# Shaping a minibinder against a Xenophilus BLUF domain protein

The target was a BLUF domain-containing protein from Xenophilus.

Target sequence: MAEFVKMVVYVARSKWGRWPAADFVPAARQTALAQCITGALVEDGAAIFHIVEGPAPAVDRFMAFVSLSRHLSNVRVVHDYRRENRLFADMPLAHISDPAWSERIQNLLAGGEVIRGDVWQFCVEVSERVRPAP

Starting binder sequence: NFERAIEIAKLFGNEEEIEKFINLLMIELAILVKKGRISKEELREALEFLKELEKAFKKKMKKKKKKQ

Backbone model:
């Protein structure tokens, strides 16, 4: 009974310039909890990199929510495939505010060629950042 | 618009699922209204889309029940 985890990674901008974490993150977390979604949202004050993982139907519904959200613009999916295991088990939405990753987010938003391995490496780095130390 | 609503409606298998989805979008809209970050026209457009989504879902369910 192999049930693969769908992982979608997208980048987007806040419609009002500064990232309004108080407005979007609670709604996204509530949506994730309702649908067995896990993941992490990295933001740099103006833009986000959001890793969304869970059952395929749930992830598809979550991405429909993202596409209809009035908080976001320039939504671009940069990663979409299946995994055997979650990177962010038990974390509906880890939230990282860190300008150190701003250049990587902005490069993905710029619309150039997306190199799959680079996105995966970013996801791994995010997962290592949010995991508790042993 | 209606075509997008049809596509999104396909993601839901029962009324409970789509009601939860619509409710979460309504919560987001309420926050935007409270913060003054959505115009009256944008709000009207968003609410109209949610009505179209519900119509598309109900039409889908009627076809499913009438499957000959």
């Amino acid at each position: 009974m192999a049930e693969f985890v769908k992982m979608v990674v997208y980048v987007a901008r806040s419609k009002w310039g500064r990232w309004p974490a108080a407005d979007f993150v609670p709604a996204a977390r509530q949506t994730a909890l309702a649908q067995c979604i896990t993941g992490a949202l990295v933001e740099d004050g103006a833009a986000i990199f959001h890793i969304v993982e869970g059952p395929a139907p749930a992830v598809d519904r979550f991405m429909a929510f993202v596409s209809l959200s009035r908080h976001l613009s320039n939504v671009r999916v940069v990663h979409d495939y299946r995994r055997e295991n979650r990177l962010f088990a038990d974390m509906p939405l880890a939230h990282i505010s860190d300008p150190a990753w701003s250049e990587r987010i902005q490069n993905l938003l710029a619309g150039g060629e997306v190199i799959r391995g680079d996105v995966w490496q970013f996801c791994v780095e995010v997962s290592e950042r949010v995991r508790p130390a042993p | 618009n209606f075509e997008r609503a049809i596509e999104i409606a396909k993601l839901f298998g029962n009324e409970e699922e789509i009601e939860k989805f619509i409710n979460l979008l309504m919560i987001e809209l309420a926050i935007l209204v409270k913060k003054g970050r959505i115009s009256k026209e944008e709000l009207r457009e968003a609410l109209e889309f949610l009505k179209e989504l519900e119509k598309a879902f109900k039409k889908k369910m009627k076809k499913k029940k009438k499957k000959q």

Every structure and every effect on binding described here was a computed prediction, a plausible estimate rather than a measurement.

## The contacts around target Trp16 and Arg61

With Ile31 to Arg and Arg37 to Trp, the binder was predicted to engage the target far less well than its parent, the starting design. In the parent, Ile31 on the second helix lay against target Asp23, and Arg37 in the following loop rested on target Trp16. An arginine beside an aspartate and a pair of tryptophans may look attractive, but the mutant could not be placed reliably on the target, so neither pairing found support.

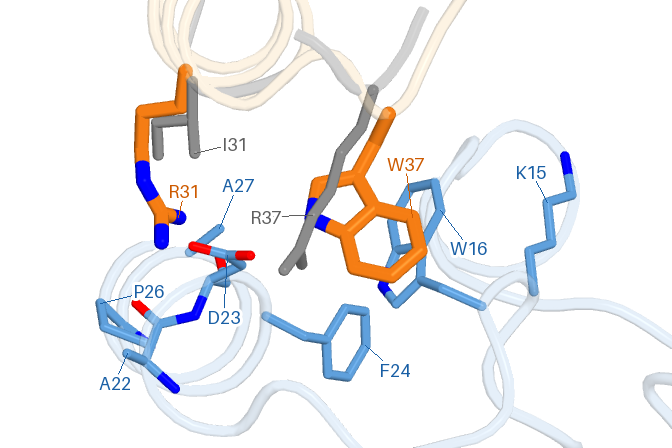
Ile31 to Arg and Arg37 to Trp are overlaid on the parent's pose near target Trp16 and Asp23, with old side chains gray, new ones orange and target residues blue. The close-ups each come from a single predicted structure, whose polar contacts are dashed; a bond that most other predictions lack is treated as absent in the text.

For predicted binding, Leu11 to Ala with Leu29 to Ile was very harmful. Binder Leu11, on the first helix, had packed against target Asp60 and Arg61 while its backbone hydrogen-bonded to that arginine. Binder Leu29 had only grazed target Arg70. The mutant had no dependable binding mode. Losing the leucine's packing at position 11 seemed the likelier cause, although the mutations were not tested separately.

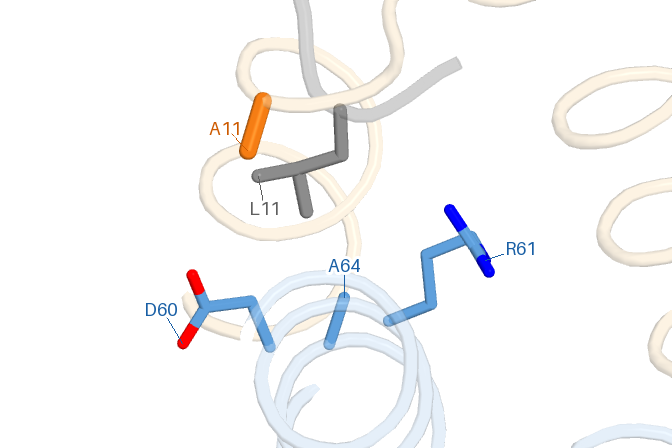
Leu11 to Ala is overlaid on the parent's pose beside target Asp60, Arg61 and Ala64.

The mutant carrying Phe12 to Met and Arg37 to Lys came back with its predicted affinity sharply down. Both were binder loop residues, with Phe12 lying against target Arg61 and Arg37 against target Trp16. The replacements kept the hydrophobicity and the charge, respectively, but each gave up a flat group suited to stacking. No trustworthy complex emerged to show whether either loss mattered.

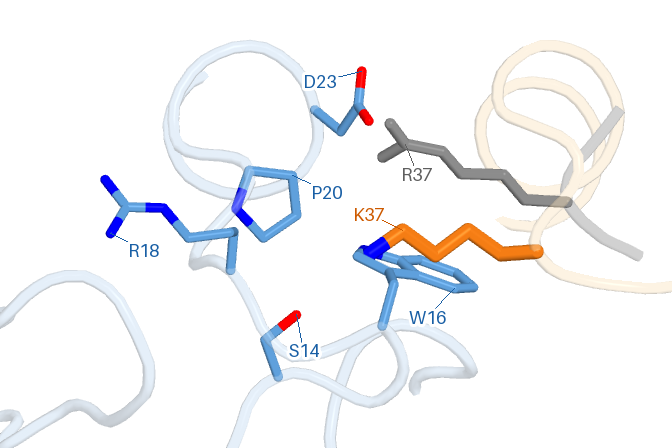
Arg37 to Lys is superimposed on the parent's pose near target Trp16, Arg18 and Pro20.

When the binder took on Ile8 to Tyr and Ile31 to Arg, its modelled engagement was severely impaired. Binder Ile8 had sat against target Ala64 and Leu68, a nonpolar patch where a longer aromatic side chain might not fit. The mutant's position was too uncertain to check that idea. Arginine at binder position 31 had now appeared in two poor mutants, but never alone.

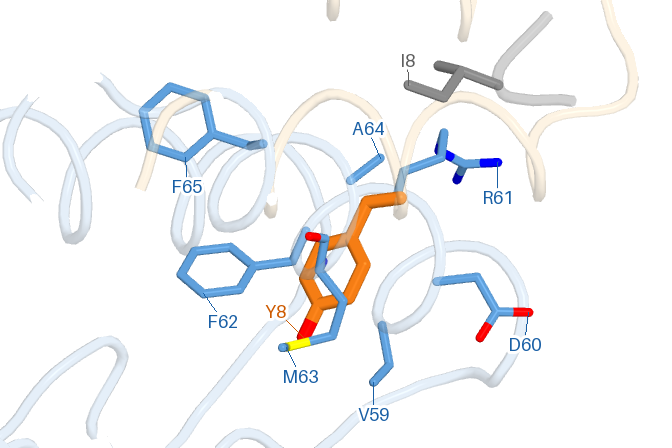
Ile8 to Tyr is laid onto the parent's pose near target Asp60, Arg61 and Ala64.

Combining Leu11 to Asn with Glu28 to Arg did great harm to predicted binding. Binder Glu28 had hydrogen-bonded to target Ser69 and the backbone of Arg70, and had touched target His71. Reversing its charge probably disrupted this attachment to the target loop, while asparagine offered less nonpolar surface at binder position 11. Either could explain why no convincing arrangement was found.

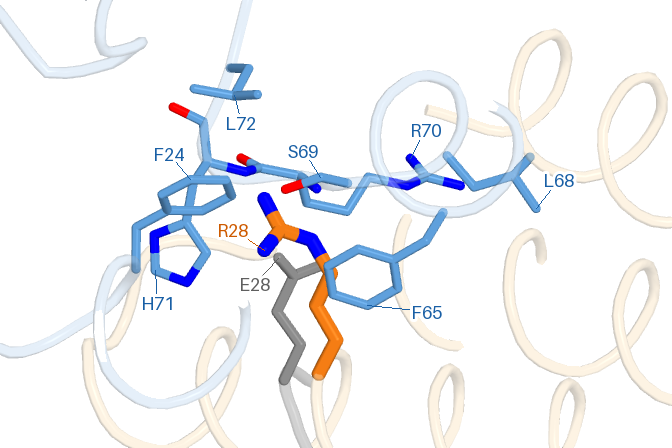
Glu28 to Arg is overlaid on the parent's pose beside target Ser69, Arg70 and His71.

For Phe12 to Gln with Glu17 to Tyr, computed affinity was far down, and the binder's placement became uncertain. Both original residues had engaged target Arg61, the phenylalanine by packing and the glutamate through a salt bridge. Arginine offers both a flat surface and a positive charge, and this mutant altered its partner for each. The starting design remained the parent.

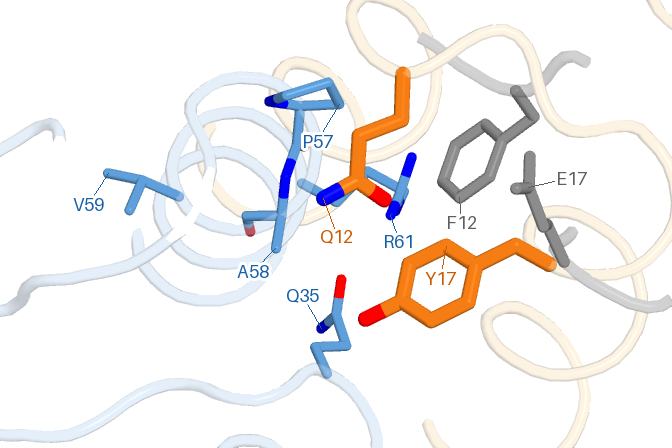
Phe12 to Gln and Glu17 to Tyr are superimposed on the parent's pose near target Gln35 and Arg61.

## The second helix, facing target Asp23, Phe24 and His71

Given Ile6 to Lys and Lys35 to Ala, the binder was expected to engage the target better. Binder position 6 made no lasting contact before or after, and Ala35 gave up the contact that Lys35 had made with target Asp23. Elsewhere, binder Leu24 gained packing against target Ala27, and binder Ile31 against target Phe24. The second helix may have settled more snugly, but the contacts did not reveal which mutation was responsible. Both were carried into the new parent.

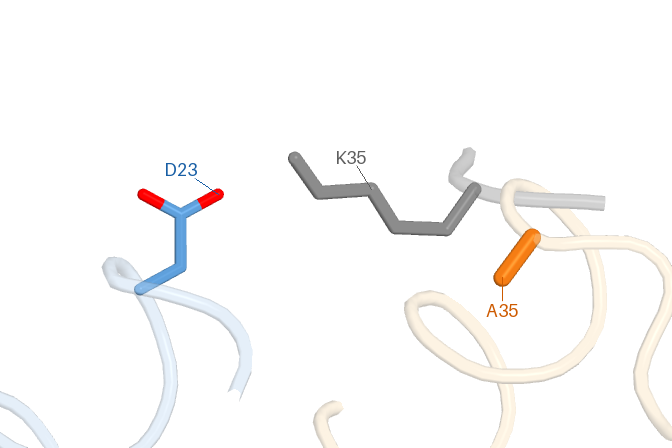
Lys35 to Ala is shown beside target Asp23.

For modelled binding, Ile8 to Ser with Glu28 to Arg was very damaging and left no reliable complex. In this parent, Ile8 touched target Ala64 and Leu68, and Glu28 hydrogen-bonded to target Ser69 and His71. A small, polar serine would cover the nonpolar patch poorly, and an arginine side chain could not accept hydrogen bonds as a carboxylate does. Their shares of the loss could not be separated.

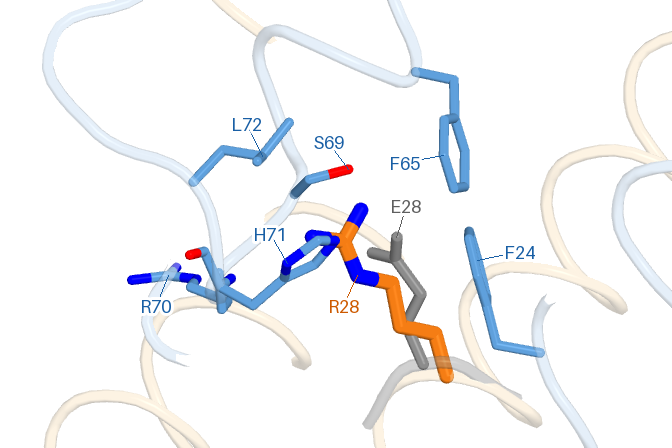
Glu28 to Arg is laid onto the parent's pose near target Phe24, Ser69 and His71.

With Leu24 to Met and Glu28 to Asp, predicted affinity went up. Binder Leu24 had touched target Phe24, Ala27, Thr31 and Phe65, of which methionine kept Thr31 and Phe65. Binder Asp28 lost the hydrogen bond to target Ser69, retained the one to His71, and now packed against target Phe24 and Phe65. The shorter acid perhaps fitted closer to these rings while still reaching the histidine, although the flexible methionine may also have helped. This mutant became the parent.

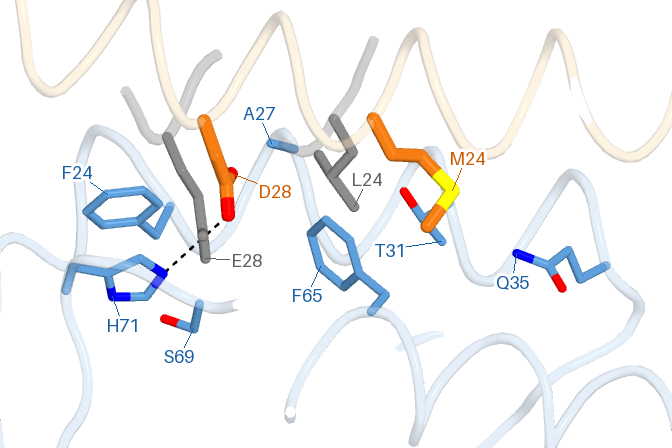
Leu24 to Met and Glu28 to Asp are shown among target Phe24, Thr31, Phe65 and His71.

Once the binder carried Arg4 to Ser and Leu32 to Trp, its predicted engagement was greatly impaired. Serine lost the hydrogen bonds that binder Arg4 had made to the side chain and backbone of target Ser67. Binder Leu32 had nestled among target Trp16, Phe24 and Arg70, whereas tryptophan met target Pro20 and His71 instead. Binder Asp28 and Ile31 also lost touch with target Phe24, suggesting that the bulky ring displaced this stretch of helix, though the lost hydrogen bonds could have mattered too.

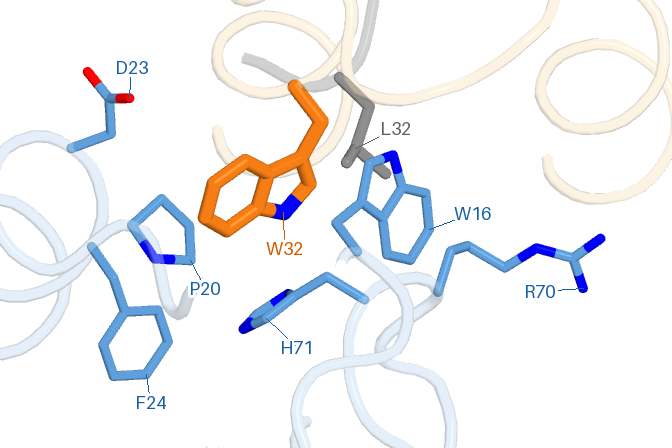
Leu32 to Trp is shown with target Trp16, Pro20, Phe24, Arg70 and His71.

Pairing Phe21 to Tyr with Ile31 to Ala was highly detrimental to computed binding. Binder Phe21 had lain against target Ala64, Phe65 and Leu68, where an added hydroxyl could be costly to bury. Binder Ile31 had covered target Asp23 and Phe24, which alanine would struggle to reach. Without a dependable placement for the mutant, both explanations remained inferences.

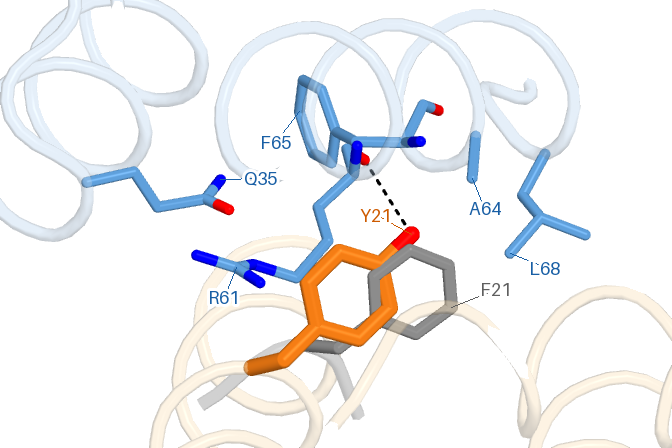
Phe21 to Tyr is shown near target Ala64, Phe65 and Leu68.

The mutant with Ala35 to Leu and Arg37 to Lys registered a rise in predicted affinity. Where alanine had made no lasting contact, binder Leu35 reached target Pro20 and Asp23, and binder Lys37 kept the contact with target Trp16. Binder Lys34 also gained a salt bridge to target Asp23, while target Arg70 exchanged a salt bridge with binder Glu45 for packing against binder Ala46. Leucine against the nonpolar proline ring was a plausible source of the gain, but it was not tested alone. Both mutations passed into the parent.

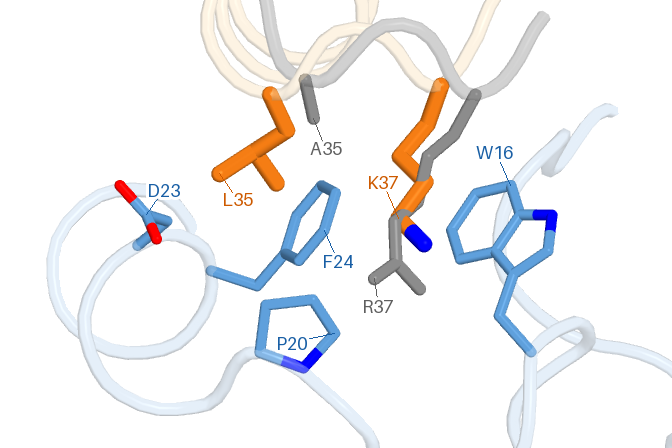
Ala35 to Leu and Arg37 to Lys are shown beside target Trp16, Pro20 and Asp23.

## The target helix bearing Arg61 and Leu68, and its surroundings

With Gly13 to Glu and Met26 to Leu, the binder's engagement was predicted to be roughly preserved. Neither binder position, one in the first loop and one in the second helix, held a persistent target contact before or after mutation. That probably explained the tolerance, and the parent was kept.

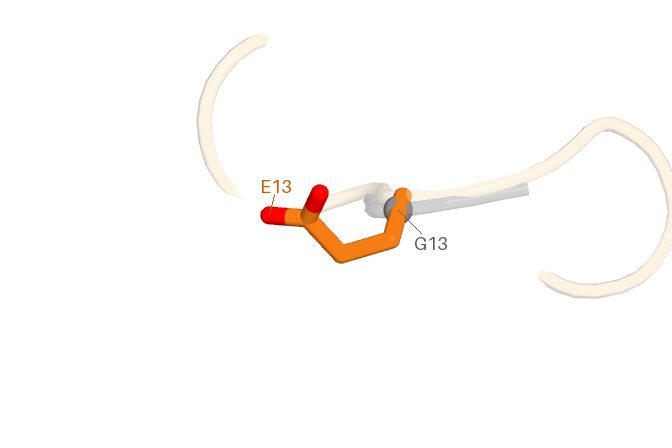
Gly13 to Glu is shown with no target residue close enough to be drawn.

For predicted binding, Ile8 to Asn with Glu17 to Ala was very harmful, and no credible complex was obtained. In the parent, Ile8 touched target Leu68 and Glu17 formed a salt bridge with target Arg61. The mutant put a polar amide at the former site and removed the acid from the latter. Every replacement of binder Ile8 had fared badly, consistent with a need for an aliphatic side chain, though each came with another mutation.

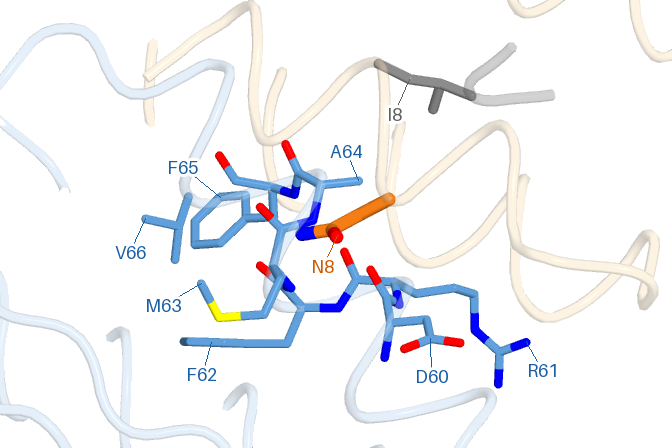
Ile8 to Asn is overlaid on the parent's pose near target Arg61, Ala64 and Phe65.

For Glu17 to Gln with Lys60 to Tyr, computed affinity stayed about level. Binder Gln17 still lay against target Arg61 and replaced the salt bridge with a hydrogen bond, while binder position 60 had no stable contact in either form. A neutral hydrogen-bonding partner of similar length therefore seemed sufficient for this arginine. Neither mutation was carried forward.

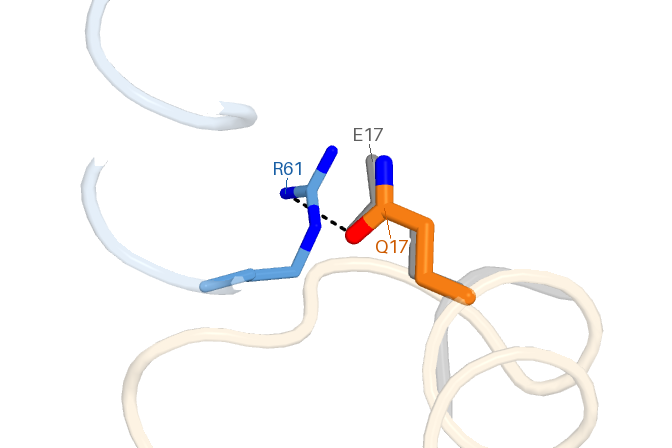
Glu17 to Gln is shown beside target Arg61.

When the binder took on Glu17 to Asp and Phe21 to Tyr, its expected engagement was much weaker. Binder Asp17 preserved both the packing and the salt bridge with target Arg61. Binder Phe21 had spanned target Arg61, Ala64, Phe65 and Leu68, but tyrosine touched only Phe65 and hydrogen-bonded to its backbone. Farther away, binder Leu32, Leu35 and Ala46 lost their contacts with target Phe24, Asp23 and Arg70, respectively. Satisfying the hydroxyl may have shifted the binder at the cost of broad packing, although the shorter acid could have contributed.

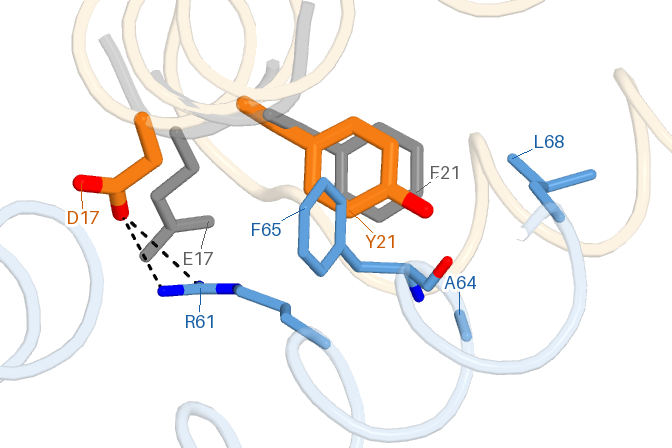
Glu17 to Asp and Phe21 to Tyr are shown with target Arg61, Ala64, Phe65 and Leu68.

Leu35 to Ala together with Phe49 to Leu was very costly to modelled binding. Binder Ala35 no longer reached target Pro20 or Asp23. On the binder's third helix, Leu49 still touched target Leu68, as phenylalanine had, but Ala46 lost its contact with target Arg70. The result again pointed to leucine being useful at position 35, without excluding a role for the aromatic ring at position 49.

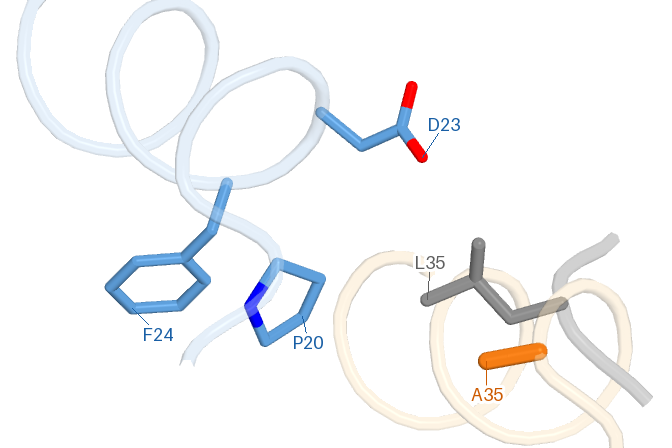
Leu35 to Ala is shown near target Pro20, Asp23 and Phe24.

With Leu25 to Glu and Leu29 to Gln, predicted affinity fell steeply, and the mutant could not be positioned with any certainty. Binder Leu25 had packed against target Phe65 and Leu68, so glutamate would probably have buried a charge on a hydrophobic surface. Binder Leu29 only brushed target Arg70, though it might have supported the binder's own fold. The parent was retained.

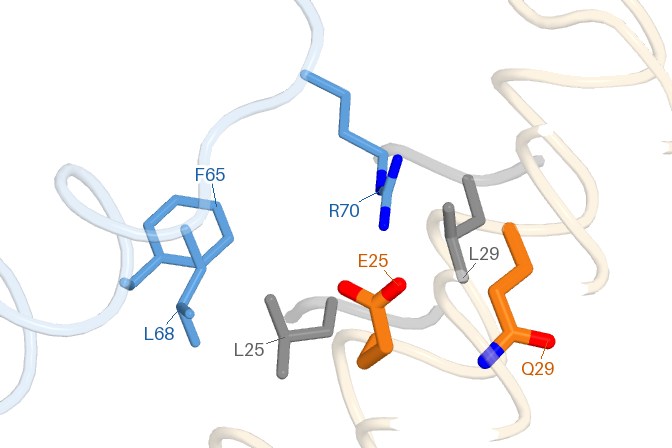
Leu25 to Glu and Leu29 to Gln are laid onto the parent's pose beside target Phe65, Leu68 and Arg70.

## The interface as a whole

The best design combined Ile6 to Lys, Leu24 to Met, Glu28 to Asp, Lys35 to Leu (by way of alanine) and Arg37 to Lys. It was predicted to bind far better than the starting design, and its interface was modelled with confidence.

Final binder sequence: NFERAKEIAKLFGNEEEIEKFINMLMIDLAILVKLGKISKEELREALEFLKELEKAFKKKMKKKKKKQ

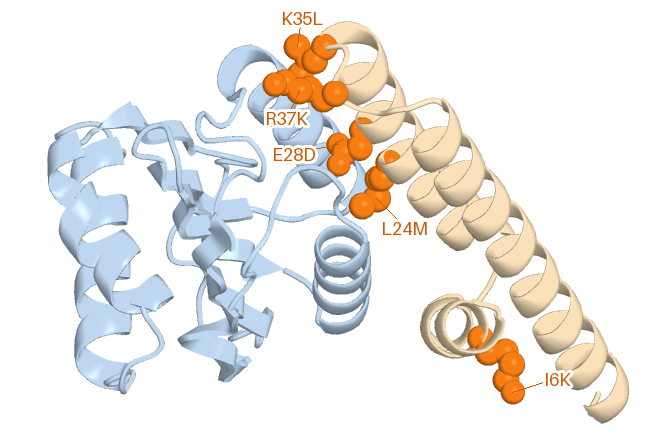
The final complex is shown with the target in pale blue, the binder in pale orange and the side chains that differ from the start as orange spheres.

Because mutations came in pairs, preferences at single positions remained inferences. The predictions favored a hydrophobic centre, with binder Ile8, Phe21, Met24, Leu25 and Phe49 covering the surface around target Phe65 and Leu68. On one side, binder Leu11 and Phe12 packed against target Arg61, with either glutamate or glutamine at position 17 as its polar partner, and binder Arg4 reached the backbone of target Ser67.

On the other side, the predictions favored a short acid at binder position 28 to hydrogen-bond with target His71, and medium-sized aliphatic side chains at positions 31, 32 and 35 to cover target Trp16, Pro20, Asp23 and Phe24. Binder Lys34 paired with target Asp23, and a long basic residue at position 37 lay against target Trp16. The predictions argued against polar or charged replacements at binder positions 8, 11 and 25, tyrosine at 8 or 21, arginine at 28 or 31, tryptophan at 32, losing the ring at 12, and trimming the aliphatic side chains at 11, 31 or 35 to alanine.